Mutating an antibody Fv against a bacterial Pleckstrin homology domain-containing protein

The target is a bacterial Pleckstrin homology domain-containing protein.

Target sequence: MGALLADEVAERIRSVSRTALGESCRSVTYFTKDDFEQLYLRDDLEKDADLTGFIGHEWRGFRLTQAAYEGTELGKYKYTVRAFENGYLIRVTGDREGVFVTTDPRPLHDFETVADALREVFREDL

Starting Fv, numbered sequentially along each chain: VH: QVQLVQSGAELKKPGASVKLSCKASGYIGKLIPISWVKQATGQGLEWIGEINPYTDKTYYNEKFKGRATLTADKSTSTAYMELRSLRSEDSAVYFCARSSLDWDFDIWGTGTTVTVSS VL: DIQMTQSPSSLSASVGDRVTITCKASDHLYKMLAWYQQKPGQAPRLLISGASSLETGVPSRFSGSGTGKDYTLTISSLQPEDFATYYCQQALTRPLTFGGGTKVEIK

Backbone model:
Amino acid sequence: MGALLADEVAERIRSVSRTALGESCRSVTYFTKDDFEQLYLRDDLEKDADLTGFIGHEWRGFRLTQAAYEGTELGKYKYTVRAFENGYLIRVTGDREGVFVTTDPRPLHDFETVADALREVFREDL
Amino acid sequence: QVQLVQSGAELKKPGASVKLSCKASGYIGKLIPISWVKQATGQGLEWIGEINPYTDKTYYNEKFKGRATLTADKSTSTAYMELRSLRSEDSAVYFCARSSLDWDFDIWGTGTTVTVSS
Amino acid sequence: DIQMTQSPSSLSASVGDRVTITCKASDHLYKMLAWYQQKPGQAPRLLISGASSLETGVPSRFSGSGTGKDYTLTISSLQPEDFATYYCQQALTRPLTFGGGTKVEIK
Repeated sequence: MGALLADEVAERIRSVSRTALGESCRSVTYFTKDDFEQLYLRDDLEKDADLTGFIGHEWRGFRLTQAAYEGTELGKYKYTVRAFENGYLIRVTGDREGVFVTTDPRPLHDFETVADALREVFREDL
Repeated sequence: QVQLVQSGAELKKPGASVKLSCKASGYIGKLIPISWVKQATGQGLEWIGEINPYTDKTYYNEKFKGRATLTADKSTSTAYMELRSLRSEDSAVYFCARSSLDWDFDIWGTGTTVTVSS
Repeated sequence: DIQMTQSPSSLSASVGDRVTITCKASDHLYKMLAWYQQKPGQAPRLLISGASSLETGVPSRFSGSGTGKDYTLTISSLQPEDFATYYCQQALTRPLTFGGGTKVEIK
């Protein structure tokens, strides 16, 4: 009822993220080119007031980067990891939508695990 | 499916102000700003600025900063542009338009004609 | 600010002709460019986003191409309803800027 996702898809995204990252998972956010829905926020964190701006920058940065690398020998895009002073962001982005997950520091392999699981959710549904 | 309905034509004298409205007839999304675009008679298109009605964040073309003010009323799904200290060169059609995160304009209002004459 | 130079400013063509309109930016756009059609008394209509992506409901005779600073709108077989003015718009940075327009007249 105003949600961007069916409940079962939202729960799959939450579940794969939380299973891979446990209590390190900070937030899970689904977005399209015109709207977003925060699917999970860890209890000790406050809602980010500038989520709209953050999503805009992530989308436009992705589009610019894809234009630079499209058709290179590295092949198709899979996921993005951004490292910050206090944590990490893992993002999976398609043509019309994406998900990003923020987490406390974790071993780098865990980021690939989360990204692959998220890409599986989107393979044919999104 | 979303329509942007703009207020009617305005006739003004130099030095006056005008406030134009742009009402959305549907959901426009939390990420989508409303932009305003000027088109003087026989002239091209000129971006004035934008406002995100969800956040009230604004950006202005420097050419119009100080004379144009963009506001929004989320409860009525209406965006506004006020243009002050009107001059004859402000005579134009003023469009509102919805942009995506790709900053193209996929939905345009019908336009409001403003005529500034002595 | 990114300046957009559009050419030609006007052209006349016959029904069935292939029409090409060019748009040159003062800086690289990375395909962040849109094309619009505007008929007299109407608002602009988005035809193409991302330099080459055709909007829903736009006839397939319209196509866009280009990279870097140079972009092209092509109408493969001009129809009577294509009489209009066409604008490019860079979508890379604020302020958003438009080309000066190309008026297409049917002979």

All structures and binding outcomes described here come from computation, not from experiment.

Trial 1 makes VH N52L in CDR-H2, and it ranks far lower than the starting design, which remains the reference. VH Asn52 only grazes target Thr52, and with leucine there the Fv has no reliably predicted placement on the target. The mutation trades a polar amide for a nonpolar group, but so faint a contact does not explain so large a drop.

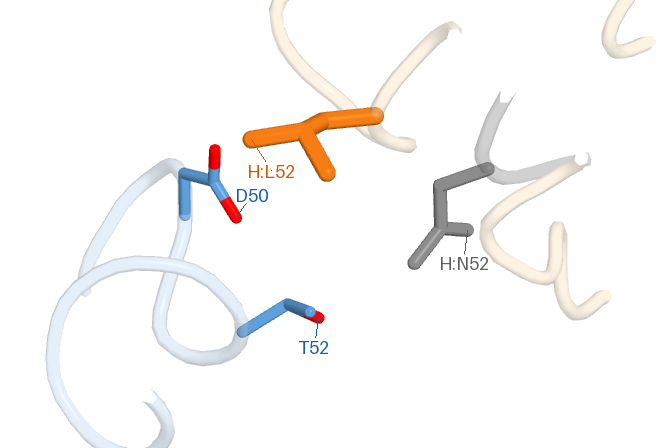
VH N52L beside target Asp50 and Thr52, with the old side chain gray, the new one orange and target residues blue. These views use one predicted model apiece and draw its polar contacts as dashes; the discussion ignores those that don't recur across predictions.

Trial 2, VH G29L in CDR-H1, comes out far behind in the prediction. VH Gly29 brushes target Asp34 and Asp35, while the leucine variant's position is uncertain. Glycine fits tight spaces and allows backbone angles that other residues resist, so the loop may need it for either reason.

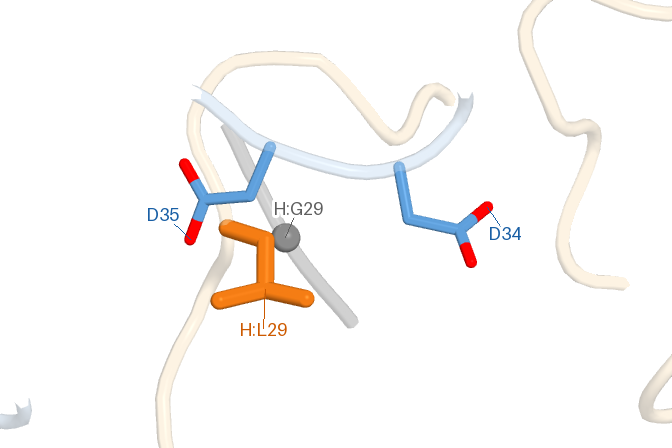
VH G29L with target Asp34 and Asp35.

Trial 3 combines VH Y27R/G29H/S100E/W103D across CDR-H1 and CDR-H3, and predicted binding is much weaker. In the reference, VH Tyr27 rests against target Asp35 and hydrogen-bonds to it, VH Trp103 lies against target Arg60, and VH Ser100 has no steady partner on the target. The variant gives no dependable complex. Losing VH Gly29 is a plausible cause, but the four mutations cannot be separated here.

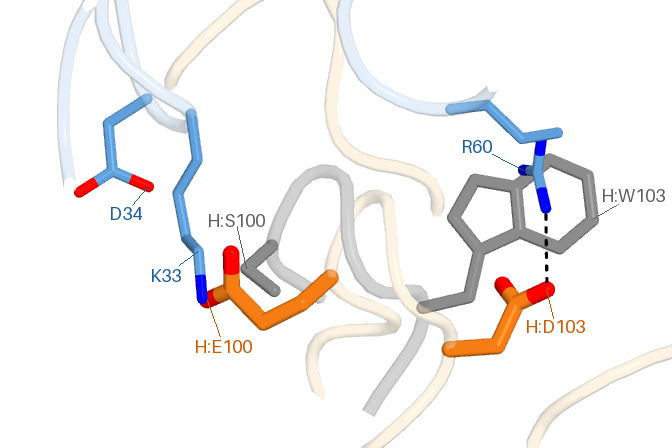
VH W103D and S100E with target Lys33, Asp34 and Arg60.

Trial 4 tests VH W103R, which ranks about level with the reference and is not kept. Like tryptophan, the arginine lies against target Arg60, although this brings positive charges together. Flat guanidinium groups can stack despite their like charge, which may explain the tolerance. Nearby, VH Ser100 gains contact with target Lys33, and the VH Leu101 backbone hydrogen-bonds to that lysine's backbone.

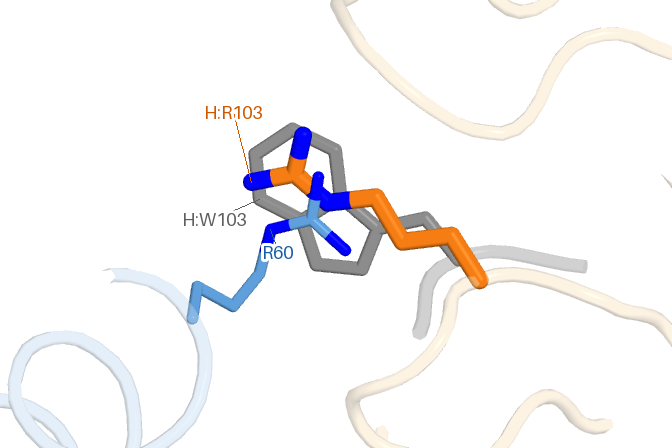
VH W103R with target Arg60.

Trial 5, VH Y27L/G29W/K30R/N52V, is predicted to diminish binding sharply. In the reference, VH Lys30 forms a salt bridge with target Asp35, hydrogen-bonds to the backbones of target Asp34 and Phe36, and leans on Asp35 and Phe36. The variant's contacts are too uncertain to read. It removes the hydroxyl of VH Tyr27 and again puts bulk in place of VH Gly29, but no single mutation can be blamed.

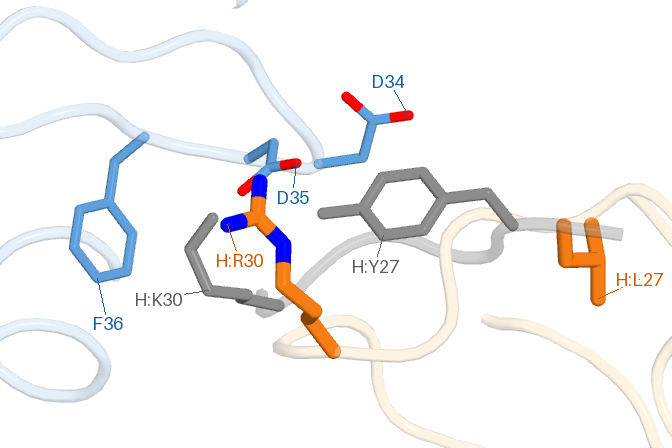
VH K30R and Y27L laid onto the reference pose, with target Asp34, Asp35 and Phe36.

Trial 6 shortens a CDR-H1 side chain with VH L31A, and the design ranks far lower. VH Leu31 nestles among target Asp34, Asp35, Phe36, Thr52 and Ile55, spanning loop, strand and helix, and shares a backbone hydrogen bond with Asp34. The alanine variant has no trustworthy placement. A methyl group probably cannot fill the space that leucine occupies.

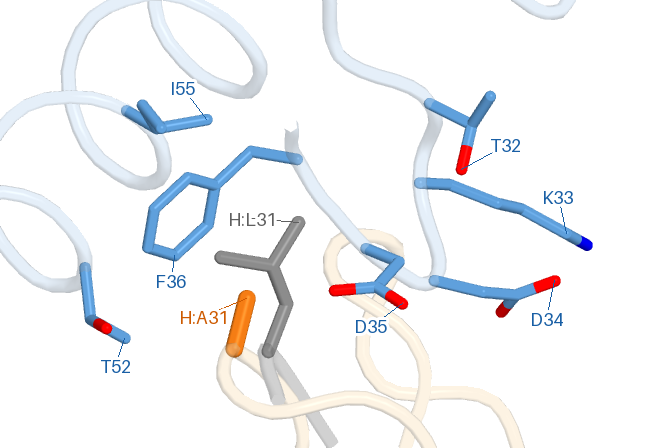
VH L31A with target Asp34, Asp35, Phe36, Thr52 and Ile55.

Trial 7 makes VH W103D alone, and it comes out behind in the prediction. The tryptophan that covers target Arg60 is gone, and no clear binding arrangement emerges. Aspartate might seem a natural partner for arginine, yet it fares worse here than arginine itself. This suggests that a long side chain with a flat surface matters more at this position than opposite charge.

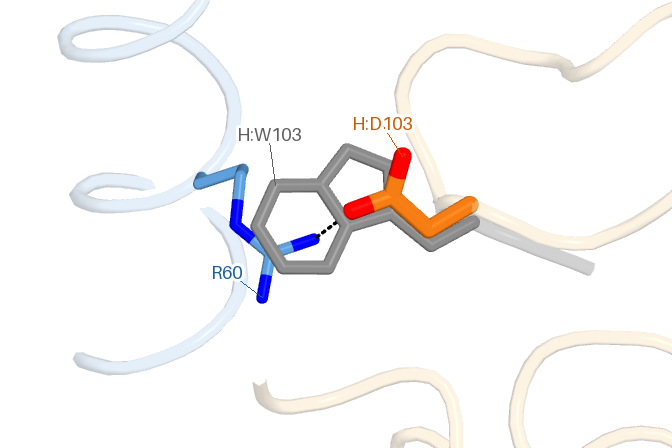
VH W103D with target Arg60.

Trial 8 joins VH G29Y/L31Y/T55P with VL Y30F, and predicted binding is far weaker. In the reference, VH Thr55 in CDR-H2 touches target Thr52, and VL Tyr30 in CDR-L1 sits against target Leu64. The variant cannot be placed with confidence. Aromatic rings at VH 29 and 31 could crowd CDR-H1, and proline could distort CDR-H2, but none of these mutations is isolated.

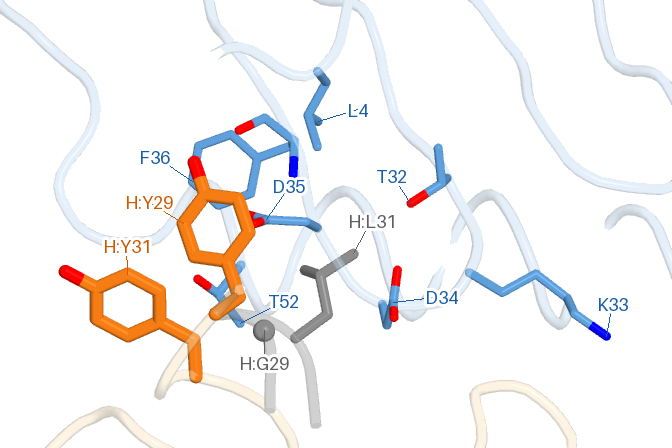
VH L31Y and G29Y laid onto the reference pose, with target Lys33, Asp34, Asp35, Phe36 and Thr52.

Trial 9, VH K30R, leaves predicted binding about unchanged, so lysine stays. Arginine preserves the salt bridge to target Asp35, the hydrogen bonds to the target backbone and the contact with Phe36. It gives up the close packing against Asp35, while VH Tyr27 picks up target Met1. Either long, positive side chain seems to serve, so this mutation alone is unlikely to account for trial 5.

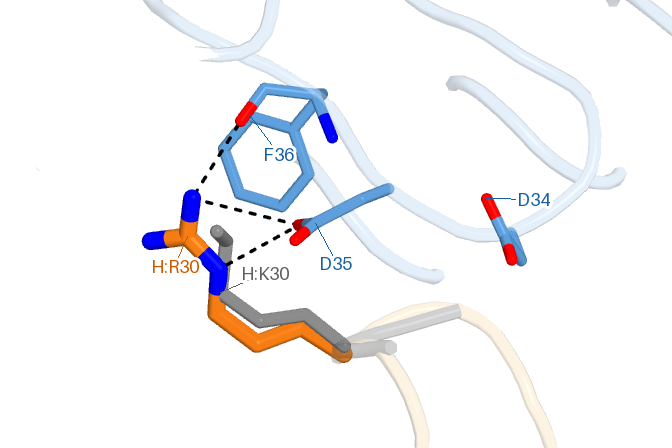
VH K30R with target Asp34, Asp35 and Phe36.

Trial 10 lengthens a CDR-H3 side chain with VH D102E, which ranks far lower. VH Asp102 forms salt bridges with target Lys33 and Arg63 and a hydrogen bond with target Trp59. Glutamate keeps the charge, yet the modelled complex becomes unreliable. Its extra methylene probably moves the carboxylate away from the spot where it can meet these partners together.

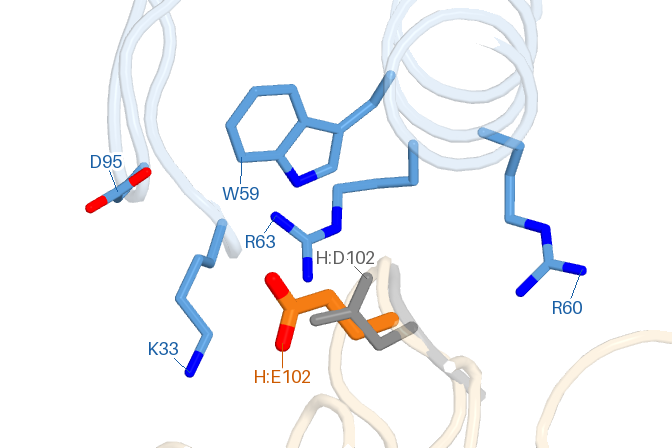
VH D102E with target Lys33, Trp59, Arg60 and Arg63.

Trial 11 changes the neighbouring residue with VH L101H, and it comes out far behind in the prediction. VH Leu101 fits against target Lys33, Gly56 and Trp59, while its backbone hydrogen-bonds to target Arg60. The histidine's contacts cannot be established. A glycine leaves a shallow hollow on a helix, which may suit a branched nonpolar group better than a polar ring.

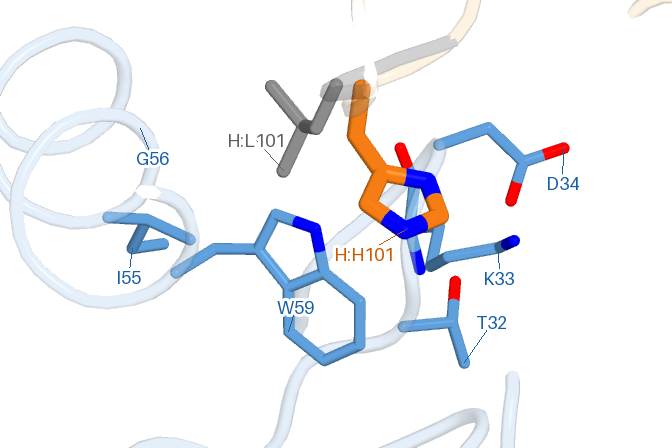
VH L101H laid onto the reference pose, with target Lys33, Ile55, Gly56 and Trp59.

Trial 12, VH I28K in CDR-H1, is predicted to diminish binding greatly. VH Ile28 scarcely reaches target Asp34, and the lysine variant has no well-defined placement, so target contacts do not explain the result. The isoleucine may instead support the shape of its own loop.

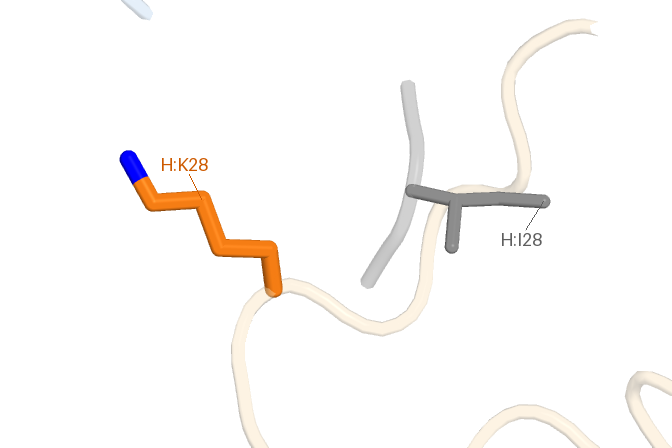
VH I28K laid onto the reference pose, with no target residue close enough to draw.

Trial 13 combines VH N52L/D56G/S100T/W103R, and it ranks higher, becoming the new reference. VH Leu52 now sits against target Thr52, which asparagine only grazes, and VH Thr100 gains contact with target Lys33. VH Arg103 replaces tryptophan against target Arg60, while VH Gly56, like the aspartate before it, has no steady target contact. Elsewhere, VH Tyr54 meets target Thr52, the VH Lys30 backbone hydrogen-bonds to target Asp35, and the backbones of VH Leu101 and target Lys33 pair up.

Alone, N52L ranks far lower and W103R makes little difference, so the effect of a mutation appears to depend on its company. Glycine at VH 56 might let CDR-H2 accommodate the leucine, but neither D56G nor S100T is tested separately. The credit belongs to the set, and all four mutations carry forward.

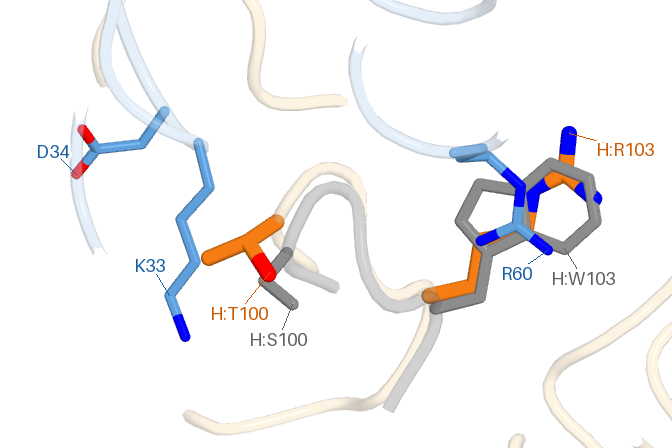
VH W103R and S100T with target Lys33, Asp34 and Arg60.

Trial 14 makes VL R94L in CDR-L3, which roughly ties with the new reference and is not kept. Neither side chain has a steady contact with the target. Even so, VL Met32 loses touch with target Arg63, and the backbones of VL Ala91 and Leu92 lose their hydrogen bonds to target Arg60. The level outcome suggests that the prediction depends little on these VL contacts.

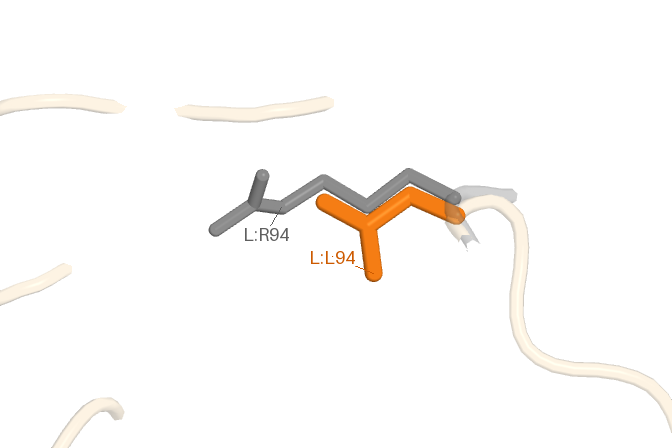
VL R94L, with no target residue near enough to show.

Trial 15, VH P33Y in CDR-H1, comes out ahead in the prediction and is carried forward. Neither proline nor tyrosine steadily touches the target. Instead, VH Leu31 gains contact with target Lys33 and loses it with target Ile55, while VH Thr100 reaches target Asp34. The benefit is probably indirect, since replacing proline frees the backbone and may let the loops settle differently.

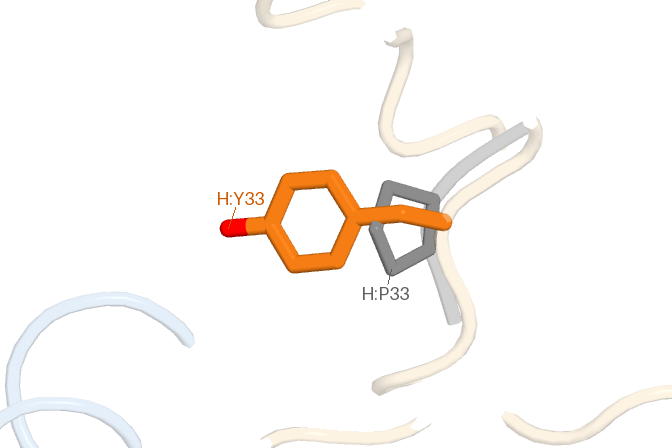
VH P33Y, with no target residue close enough to draw.

The best design overall is VH P33Y/N52L/D56G/S100T/W103R with VL unchanged. Its predicted binding is much stronger than that of the starting design, although confidence in its modelled interface is only moderate.

Final Fv: VH: QVQLVQSGAELKKPGASVKLSCKASGYIGKLIYISWVKQATGQGLEWIGEILPYTGKTYYNEKFKGRATLTADKSTSTAYMELRSLRSEDSAVYFCARSTLDRDFDIWGTGTTVTVSS VL: DIQMTQSPSSLSASVGDRVTITCKASDHLYKMLAWYQQKPGQAPRLLISGASSLETGVPSRFSGSGTGKDYTLTISSLQPEDFATYYCQQALTRPLTFGGGTKVEIK

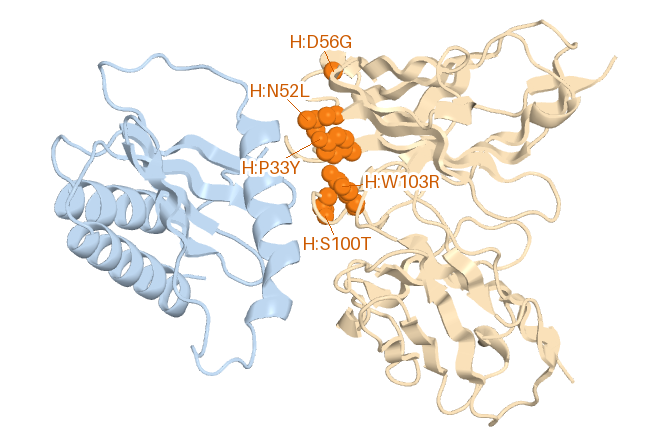
The whole final complex, with the target pale blue, the Fv pale orange and side chains that differ from the start as orange spheres.

The predictions favor a binder that holds the target's Lys33 to Phe36 stretch and its helical surface from Thr52 to Leu64, mainly through VH. In CDR-H1, they favor lysine or arginine at VH 30 against target Asp35 and leucine at VH 31 among target Asp34, Phe36 and Thr52. They also favor keeping VH Ile28 and Gly29, despite their faint contacts. In CDR-H3, they favor leucine at VH 101 against target Gly56 and Trp59, aspartate at VH 102 between target Lys33 and Arg63, and tryptophan or arginine at VH 103 against target Arg60. VH Leu52, Gly56 and Thr100 are supported only as a set with Arg103, and VH Tyr33 adds a predicted gain in that background.

The changes to avoid, by the same predictions, are lysine at VH 28, bulk at VH 29, alanine at VH 31, leucine at VH 52 on its own and histidine at VH 101. Matching the target's charge is not enough either: glutamate at VH 102 and aspartate at VH 103 both rank lower, which suggests that side chains facing this positive patch also need a suitable length and shape.